Nanobody replacements at the surface of general stress protein 26

The starting design is a nanobody that sets all three of its binding loops, the CDRs, against general stress protein 26 from Alphaproteobacteria. Every structure and binding outcome here comes from a predictive model, not from measurement.

Target sequence: MTKDHHDDTDMTPAEVQDRIWELAKKIDICMFTTWDGERQRSRPLSARVHRDQHAIYFLVDIEGHKNGEIERYPFVSLAWVDSGGHKYAVISGKAKLSNDRGKITELWSDWDKAWWEDANDPDIRLITVTPEDGELWDSPNRAVSLAKMAFAAVTGATPDMGDNAKVDL

Starting nanobody: EVQLVESGGGLVQPGGSLRLSCAASGGTVSTFPIGWFRQAPGKEREFVAAISQILGKTAYADSVKGRFTISADNSKNTAYLQMNSLKPEDTAVYYCAKYSGSDYGDWGQGTLVTVSS

Folding the sequences together gives this model.
Amino acid sequence: MTKDHHDDTDMTPAEVQDRIWELAKKIDICMFTTWDGERQRSRPLSARVHRDQHAIYFLVDIEGHKNGEIERYPFVSLAWVDSGGHKYAVISGKAKLSNDRGKITELWSDWDKAWWEDANDPDIRLITVTPEDGELWDSPNRAVSLAKMAFAAVTGATPDMGDNAKVDL
Amino acid sequence: EVQLVESGGGLVQPGGSLRLSCAASGGTVSTFPIGWFRQAPGKEREFVAAISQILGKTAYADSVKGRFTISADNSKNTAYLQMNSLKPEDTAVYYCAKYSGSDYGDWGQGTLVTVSS
């Protein structure tokens, strides 16, 4: 039979990282998964993807149940799905909840008037997710690729692509 | 890239009704928030209404609540703005747009609505 994916001819780690960031930004809304101490919980959230800051931001309401979950269990999973194109991306990272008014004001846009009157609404909170790992599925009829993202874009380090167990199976 | 095409604008008398359409291609309307904005001559663009099917939310500017209804028809890949009880101050070019959390989304070319006696 075929032994094709040992060739590693499709994408470099940097190209996979580029595709993950591109897909996350294009799709926007992700499934945001947290641990509540007992079970995983997921909900859709609008993601503000800022690759240049190595961050993904969410403006959320102060009373959201996930806020307490993140403070205790900060590792989260973000999943973007383009079912029409059979493309999927997952970013795993560390979430931090804050009341950073400067950043909230910076991220504020006309769209947010649909949910809050203005950026000064005291119920707005910021979730900042710092990406650590990413995975990409980009075709229904090809082997999928796994890629790790560099944890710190500030260092300029090339993303480390770990052992690809899916390629070997 | 999502492409958006507005239609349904025109001249209508005060108290009348009009339905705007926003047909999408290159993307699926059920998977991203869509909004309507308007811009009257000499004024800044203002938010009118938005729908997110994934988030299960709709929202309206105070100036149009109770008069305008946003909806979507997934089988036609189209969002709609039903405008009732129109007033002269509703006169504007209406744009639909795809929401993007990090910057402005994709915009249509606009459709003119004139409410005049």
């Amino acid at each position: 039979m075929t032994k094709d994916h040992h060739d590693d001819t499709d994408m470099t780690p940097a190209e996979v990282q580029d595709r993950i960031w591109e897909l996350a930004k294009k799709i926007d809304i992700c499934m945001f998964t947290t641990w509540d101490g007992e079970r995983q919980r997921s909900r859709p959230l609008s993601a503000r993807v800022h690759r240049d800051q190595h961050a993904i931001y969410f403006l959320v309401d102060i009373e959201g149940h996930k806020n307490g979950e993140i403070e205790r269990y900060p590792f989260v999973s973000l999943a973007w799905v383009d079912s029409g194109g059979h493309k999927y991306a997952v970013i795993s990272g560390k979430a931090k909840l804050s009341n950073d008014r400067g950043k909230i004001t910076e991220l504020w846009s006309d769209w947010d008037k649909a949910w809050w009157e203005d950026a000064n609404d005291p119920d707005i909170r910021l979730i900042t997710v710092t990406p650590e790992d990413g995975e990409l599925w980009d075709s229904p009829n090809r082997a999928v690729s796994l890629a790790k993202m560099a944890f710190a874009a500030v260092t300029g380090a090339t993303p480390d692509m770990g052992d690809n167990a899916k390629v070997d199976l | 890239e999502v492409q958006l095409v507005e239609s349904g604008g025109g001249l209508v008398q005060p108290g009348g009704s009009l339905r705007l359409s926003c047909a999408a291609s290159g993307g699926t309307v059920s998977t991203f928030p869509i909004g309507w904005f308007r811009q009257a001559p000499g004024k800044e663009r203002e938010f009118v209404a938005a729908i997110s099917q994934i988030l299960g939310k709709t929202a309206y500017a105070d100036s149009v609540k109770g008069r305008f209804t946003i909806s979507a028809d997934n089988s036609k890949n189209t969002a709609y703005l039903q405008m009732n009880s129109l007033k002269p101050e509703d006169t504007a070019v209406y744009y639909c747009a795809k929401y993007s959390g990090s910057d402005y989304g994709d915009w249509g070319q606009g459709t003119l609505v004139t409410v005049s006696s």

Numbering runs sequentially along each chain, without an antibody scheme. In CDR1, Pro33 rests on target Ile29 and Trp111. In CDR2, Ile54 and Leu55 cover target Ile29 and Pro44, while Ala50, Lys57 and Ala59 meet target Trp111, Trp115 and Ala114, respectively. In CDR3, Lys98 hydrogen-bonds to the backbone of target Lys26, Tyr99 lies against target Asp28 and Trp111, and the Gly101 backbone hydrogen-bonds to that aspartate. Each mutant is made from, and compared with, the best nanobody so far, called the working design.

What do Tyr99→Leu and Asp103→Trp do in CDR3?

Predicted binding is about the same, and neither is kept. Leucine stays against target Trp111 but gives up target Asp28. Asp103 has no steady partner, and even tryptophan there only grazes target Lys25.

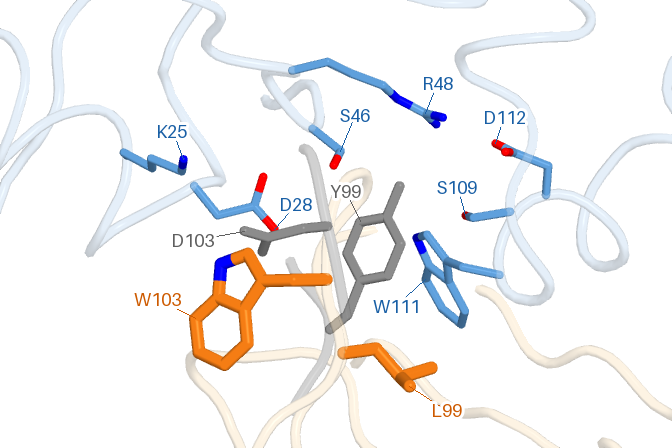
Tyr99→Leu and Asp103→Trp near target Lys25, Asp28 and Trp111, with old side chains gray, new ones orange and target residues blue. These views use one predicted model apiece and draw its polar contacts as dashes; the discussion ignores those that don't recur across predictions.

How does Ile34→Leu in CDR1 fare with Lys98→Leu in CDR3?

The pair gives a predicted loss and is dropped. The model cannot place this mutant reliably, so its contacts are unknown. Ile34 has no steady target contact to lose, whereas a leucine side chain cannot supply Lys98's hydrogen bond to target Lys26, a possible cause.

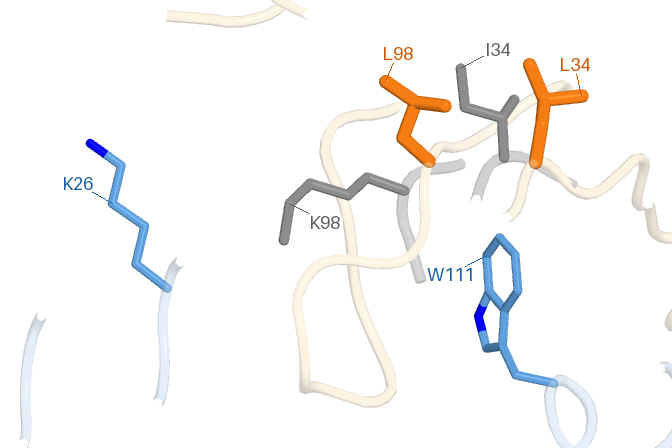
Lys98→Leu and Ile34→Leu with target Lys26 and Trp111.

What about Ile34→Trp with Ala97→Tyr, at the base of CDR3?

Predicted binding is weaker, so the starting design stays. Neither original residue steadily engages the target, and the mutant has no dependable placement. The large rings may disturb the nanobody's own packing.

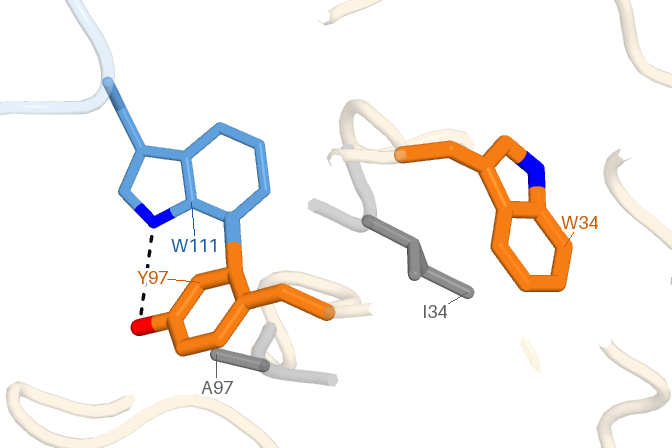
Ala97→Tyr and Ile34→Trp with target Trp111.

What follows from Pro33→Ile in CDR1 and Ala59→Trp in CDR2?

There is a predicted gain, and this mutant becomes the working design. Ile33 keeps proline's partners and also reaches target Trp115. Position 59 moves from target Ala114 to the same tryptophan, which binder Lys57 leaves. Larger nonpolar side chains plausibly cover this aromatic patch better, though neither replacement can be credited alone.

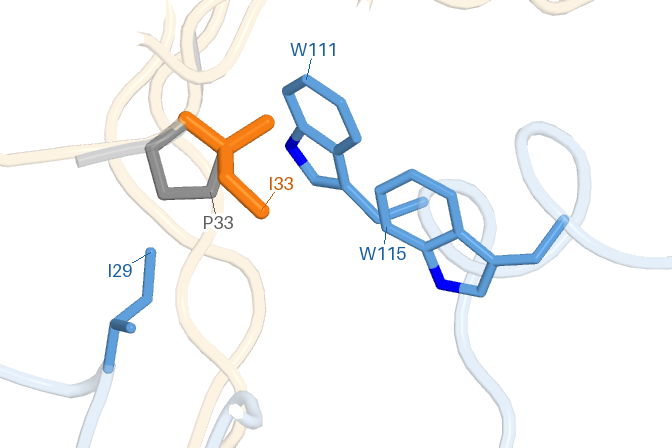
Pro33→Ile with target Ile29, Trp111 and Trp115.

What happens with Ile34→Leu and, in CDR2, Leu55→Trp?

Predicted binding is essentially unchanged, and neither is carried forward. Position 34 only brushes target Trp111 either way. Trp55 covers target Ile29 and Pro44 just as leucine does, finding no new partner for its bulk.

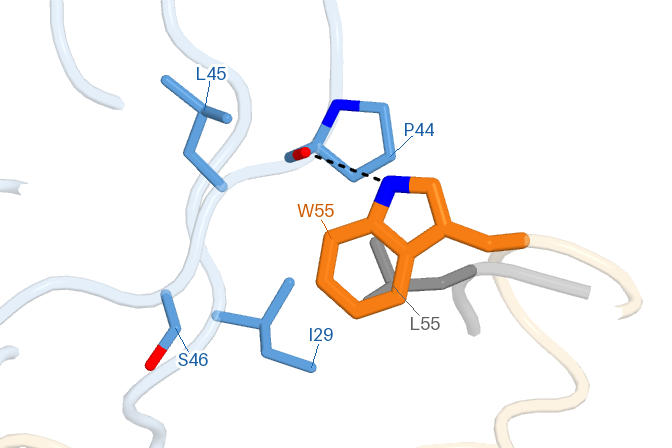
Leu55→Trp with target Ile29, Pro44 and Leu45.

How do Leu55→Phe and Tyr99→Arg fare together?

They bring a large predicted gain, and both enter the working design. The nanobody shifts, and Phe55 adds target Leu45 and Trp115 to leucine's partners. Arg99 gives up tyrosine's hydrogen bonds to target Ser46 and Arg48, but stays on target Trp111 and forms a salt bridge with target Asp28. Wider nonpolar contact and charge pairing may both help, apparently outweighing the nearby positive charge of target Arg48.

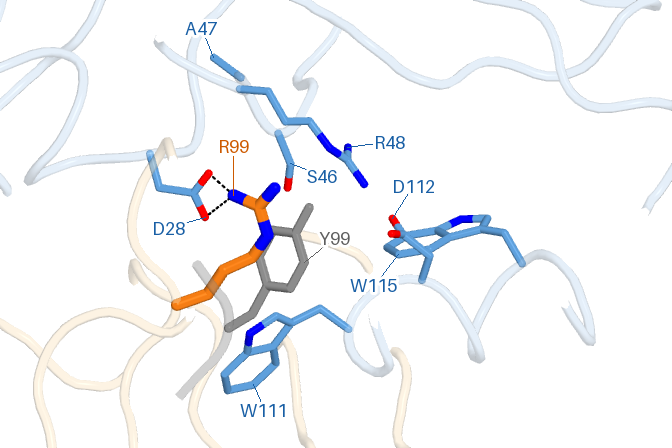
Tyr99→Arg with target Asp28, Arg48 and Trp111.

What do Phe55→Tyr and Lys57→Trp do in CDR2?

Predicted binding is far weaker, and both are discarded. In an altered orientation, Tyr55 picks up target Met31 but loses target Leu45 and Trp115, while position 57 leaves target Ala114 and Trp115 for target Pro44. The added hydroxyl, the bulky tryptophan or both may draw these positions off the target's helix.

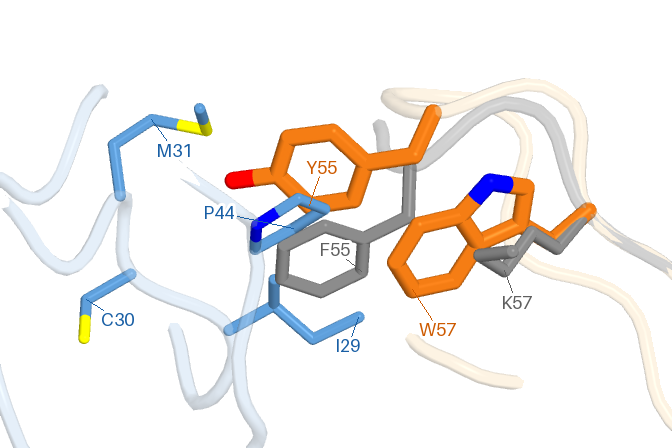
Phe55→Tyr and Lys57→Trp with target Ile29, Met31 and Pro44, the old binder overlaid on the new pose.

And Phe55→Leu with Gly101→Phe in CDR3?

By the model, this mutant is far less likely to bind, and it is set aside. Of phenylalanine's partners, Leu55 retains only target Pro44. Gly101 in the working design forms backbone hydrogen bonds with target Lys25 and Val49; Phe101 instead leans on target Arg48. Its ring probably prevents the backbones from approaching closely.

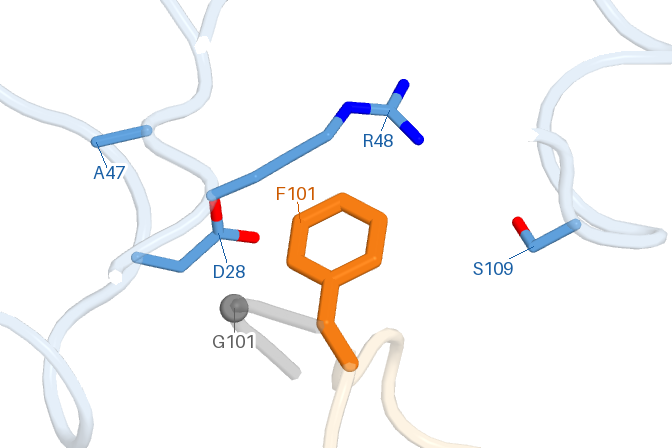
Gly101→Phe with target Asp28, Ala47 and Arg48, the old binder overlaid on the new pose.

What comes of Thr28→Ser in CDR1 with Trp59→Ala?

Predicted binding holds roughly level, and the working design stays. Binder Ser28 loses threonine's hydrogen bond to target Ser83. Ala59 loses the bond to the backbone of target Asp110 but still meets target Trp111, Lys113 and Ala114. Neither bond seems essential, though new contacts elsewhere may compensate.

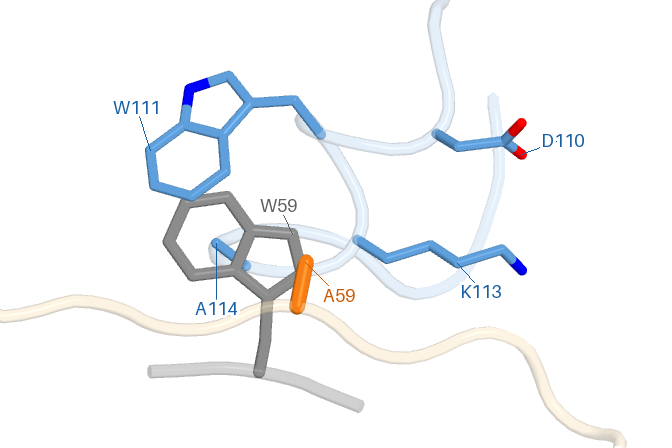
Trp59→Ala with target Asp110, Trp111, Lys113 and Ala114.

How does Gly27→Leu in CDR1 do alongside Phe55→Lys?

The result is a large predicted loss, and neither is kept. No reliable bound arrangement emerges. Gly27 only skims target Ser83, whereas Phe55 occupies a nonpolar patch where a charge would probably be costly. Leucine might also strain CDR1.

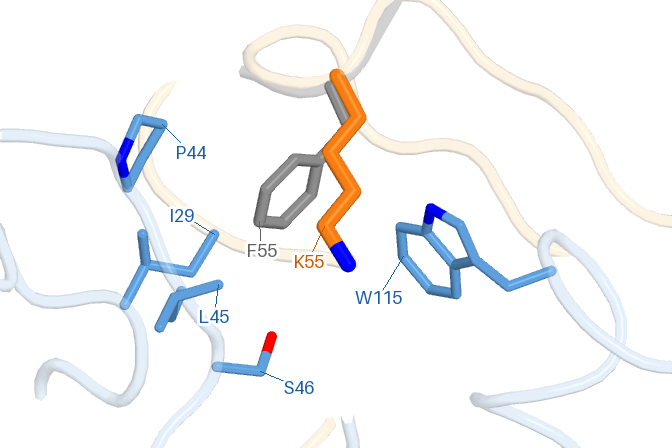
Phe55→Lys overlaid on the earlier pose, with target Ile29, Pro44, Leu45 and Trp115.

What do Arg99→Tyr and Ser100→Asn do in CDR3?

They make predicted binding much weaker and are dropped. Tyr99 hydrogen-bonds to target Arg48 but cannot form the salt bridge with target Asp28. The nanobody shifts, and its Phe55 and Lys57 both leave target Trp115. Position 100 makes only glancing contact before and after, so the lost charge pair is the likelier cause.

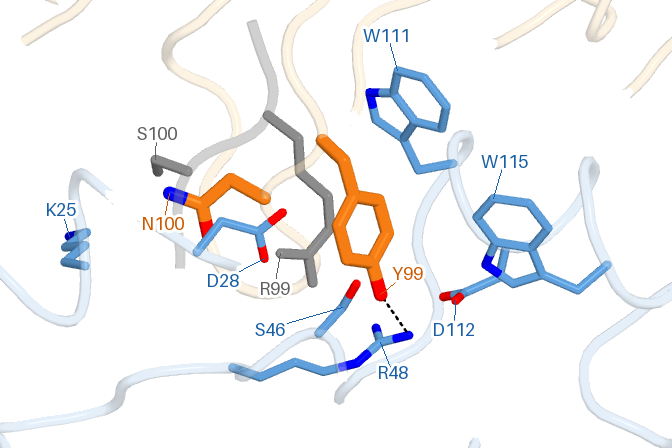
Arg99→Tyr and Ser100→Asn with target Lys25, Asp28, Arg48 and Trp111.

What about Gly35→Leu in CDR1 with Tyr104→Thr in CDR3?

A large predicted loss leaves the working design in place. Leu35 presses on target Trp111, which glycine hardly reaches, but binder Ile33 and Ala50 lose that ring. Added bulk may displace these neighbours. Position 104 has no steady target contact in either form, so contacts cannot explain any part it plays.

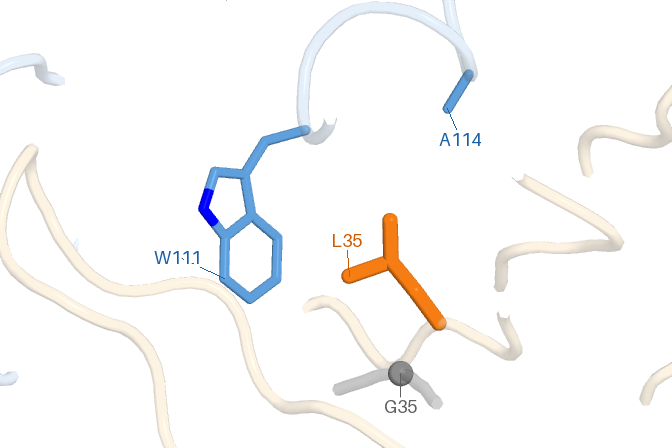
Gly35→Leu with target Trp111 and Ala114.

How do Gly35→Tyr and Phe55→Gln turn out?

The model makes this mutant much less likely to bind, and it is not kept. As the nanobody repositions, Tyr35 meets target Trp111, and binder Ile33 and Ala50 again lose it. Polar Gln55 holds only target Pro44. Crowding and poorer nonpolar coverage could both contribute.

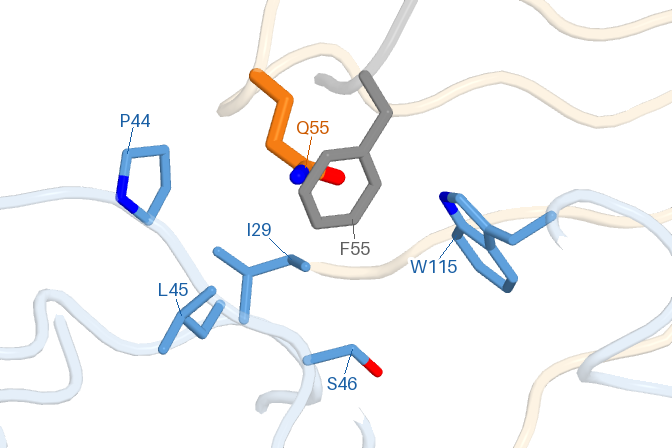
Phe55→Gln with target Ile29, Pro44, Leu45 and Trp115.

What happens with Phe55→Gly and Ser100→Thr?

Predicted binding falls steeply, and both are rejected. The model finds no trustworthy placement. Ser100 only grazes target Lys25 and Asp28, so removing the well-packed Phe55 ring is the more plausible cause.

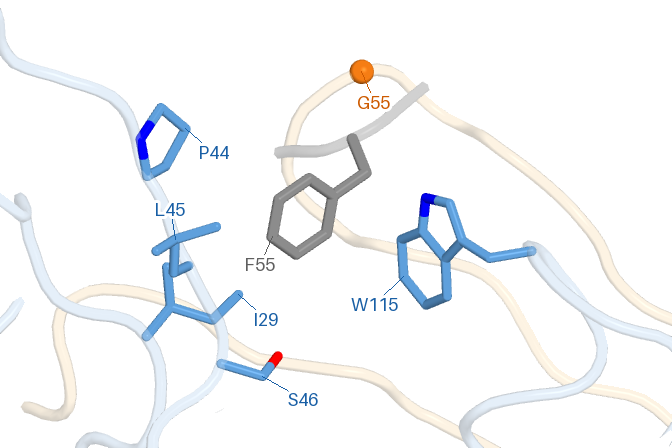
Phe55→Gly overlaid on the earlier pose, with target Ile29, Pro44, Leu45 and Trp115.

How does Ser100→Asn fare with Ser102→Asp in CDR3?

Predicted binding is stronger, and both join the working design. Like the serines, Asn100 and Asp102 make only light contact around target Lys25, while binder Arg99 gains a hydrogen bond to the backbone of target Ala47. A negative charge may suit the nearby target lysines, but Asp102 forms no salt bridge, and the contacts explain the gain only partly.

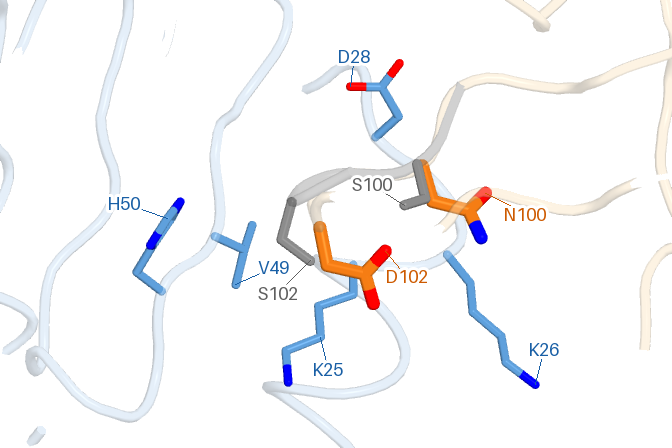
Ser100→Asn and Ser102→Asp with target Lys25, Lys26, Asp28 and Val49.

What follows from Trp59→Phe and Gly101→Glu?

The predicted loss is large, and neither is adopted. Phe59 sits on target Ala114 and Trp115, without tryptophan's hydrogen bond to target Asp110. Glu101 still bonds to the backbone of target Val49, but glycine's backbone pairing with target Lys25 disappears. Since alanine is tolerated at 59 and both mutants replacing Gly101 fare badly, losing glycine probably matters more.

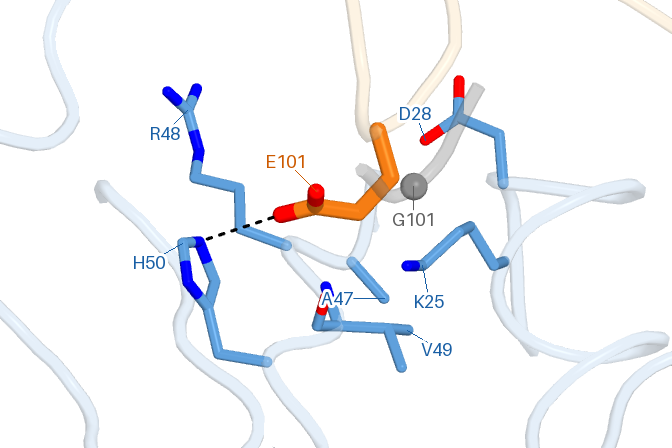
Gly101→Glu with target Lys25, Arg48 and Val49.

The best design overall carries Pro33→Ile, Leu55→Phe, Ala59→Trp, Tyr99→Arg, Ser100→Asn and Ser102→Asp. Its predicted binding is far stronger than the starting design's, and its interface is modelled with confidence.

Final nanobody: EVQLVESGGGLVQPGGSLRLSCAASGGTVSTFIIGWFRQAPGKEREFVAAISQIFGKTWYADSVKGRFTISADNSKNTAYLQMNSLKPEDTAVYYCAKRNGDDYGDWGQGTLVTVSS

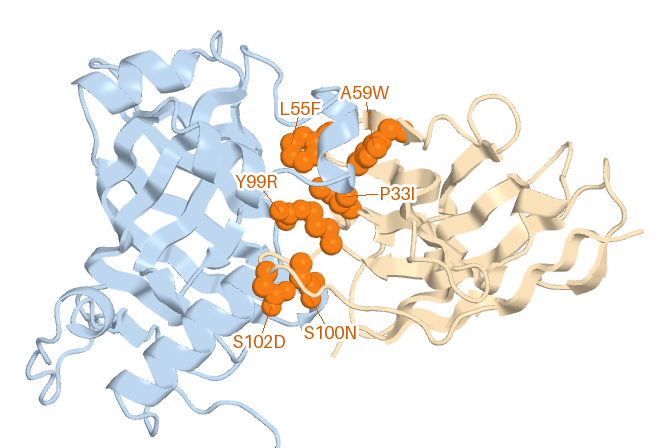
The final complex, with the target pale blue, the binder pale orange and side chains that differ from the start as orange spheres.

What does this target want from a binder?

Because the replacements come in pairs, individual preferences are inferred. The predictions favor phenylalanine at binder position 55, spanning target Ile29, Pro44, Leu45 and Trp115, flanked by the binder's Ile54 and Lys57. Around target Trp111, they favor nonpolar contact from binder Ile33 and Ala50, with glycine leaving room at 35. In CDR3, they favor Arg99 paired with target Asp28, Lys98 donating a hydrogen bond to target Lys26, and Gly101 letting the backbones meet. Polar Asn100 and Asp102 together suit the binder's edge, and its position 59 accepts tryptophan or alanine. The predictions disfavor polar, charged or tiny residues at binder position 55, losing the positive side chains at 98 and 99, and adding bulk at 35 or 101.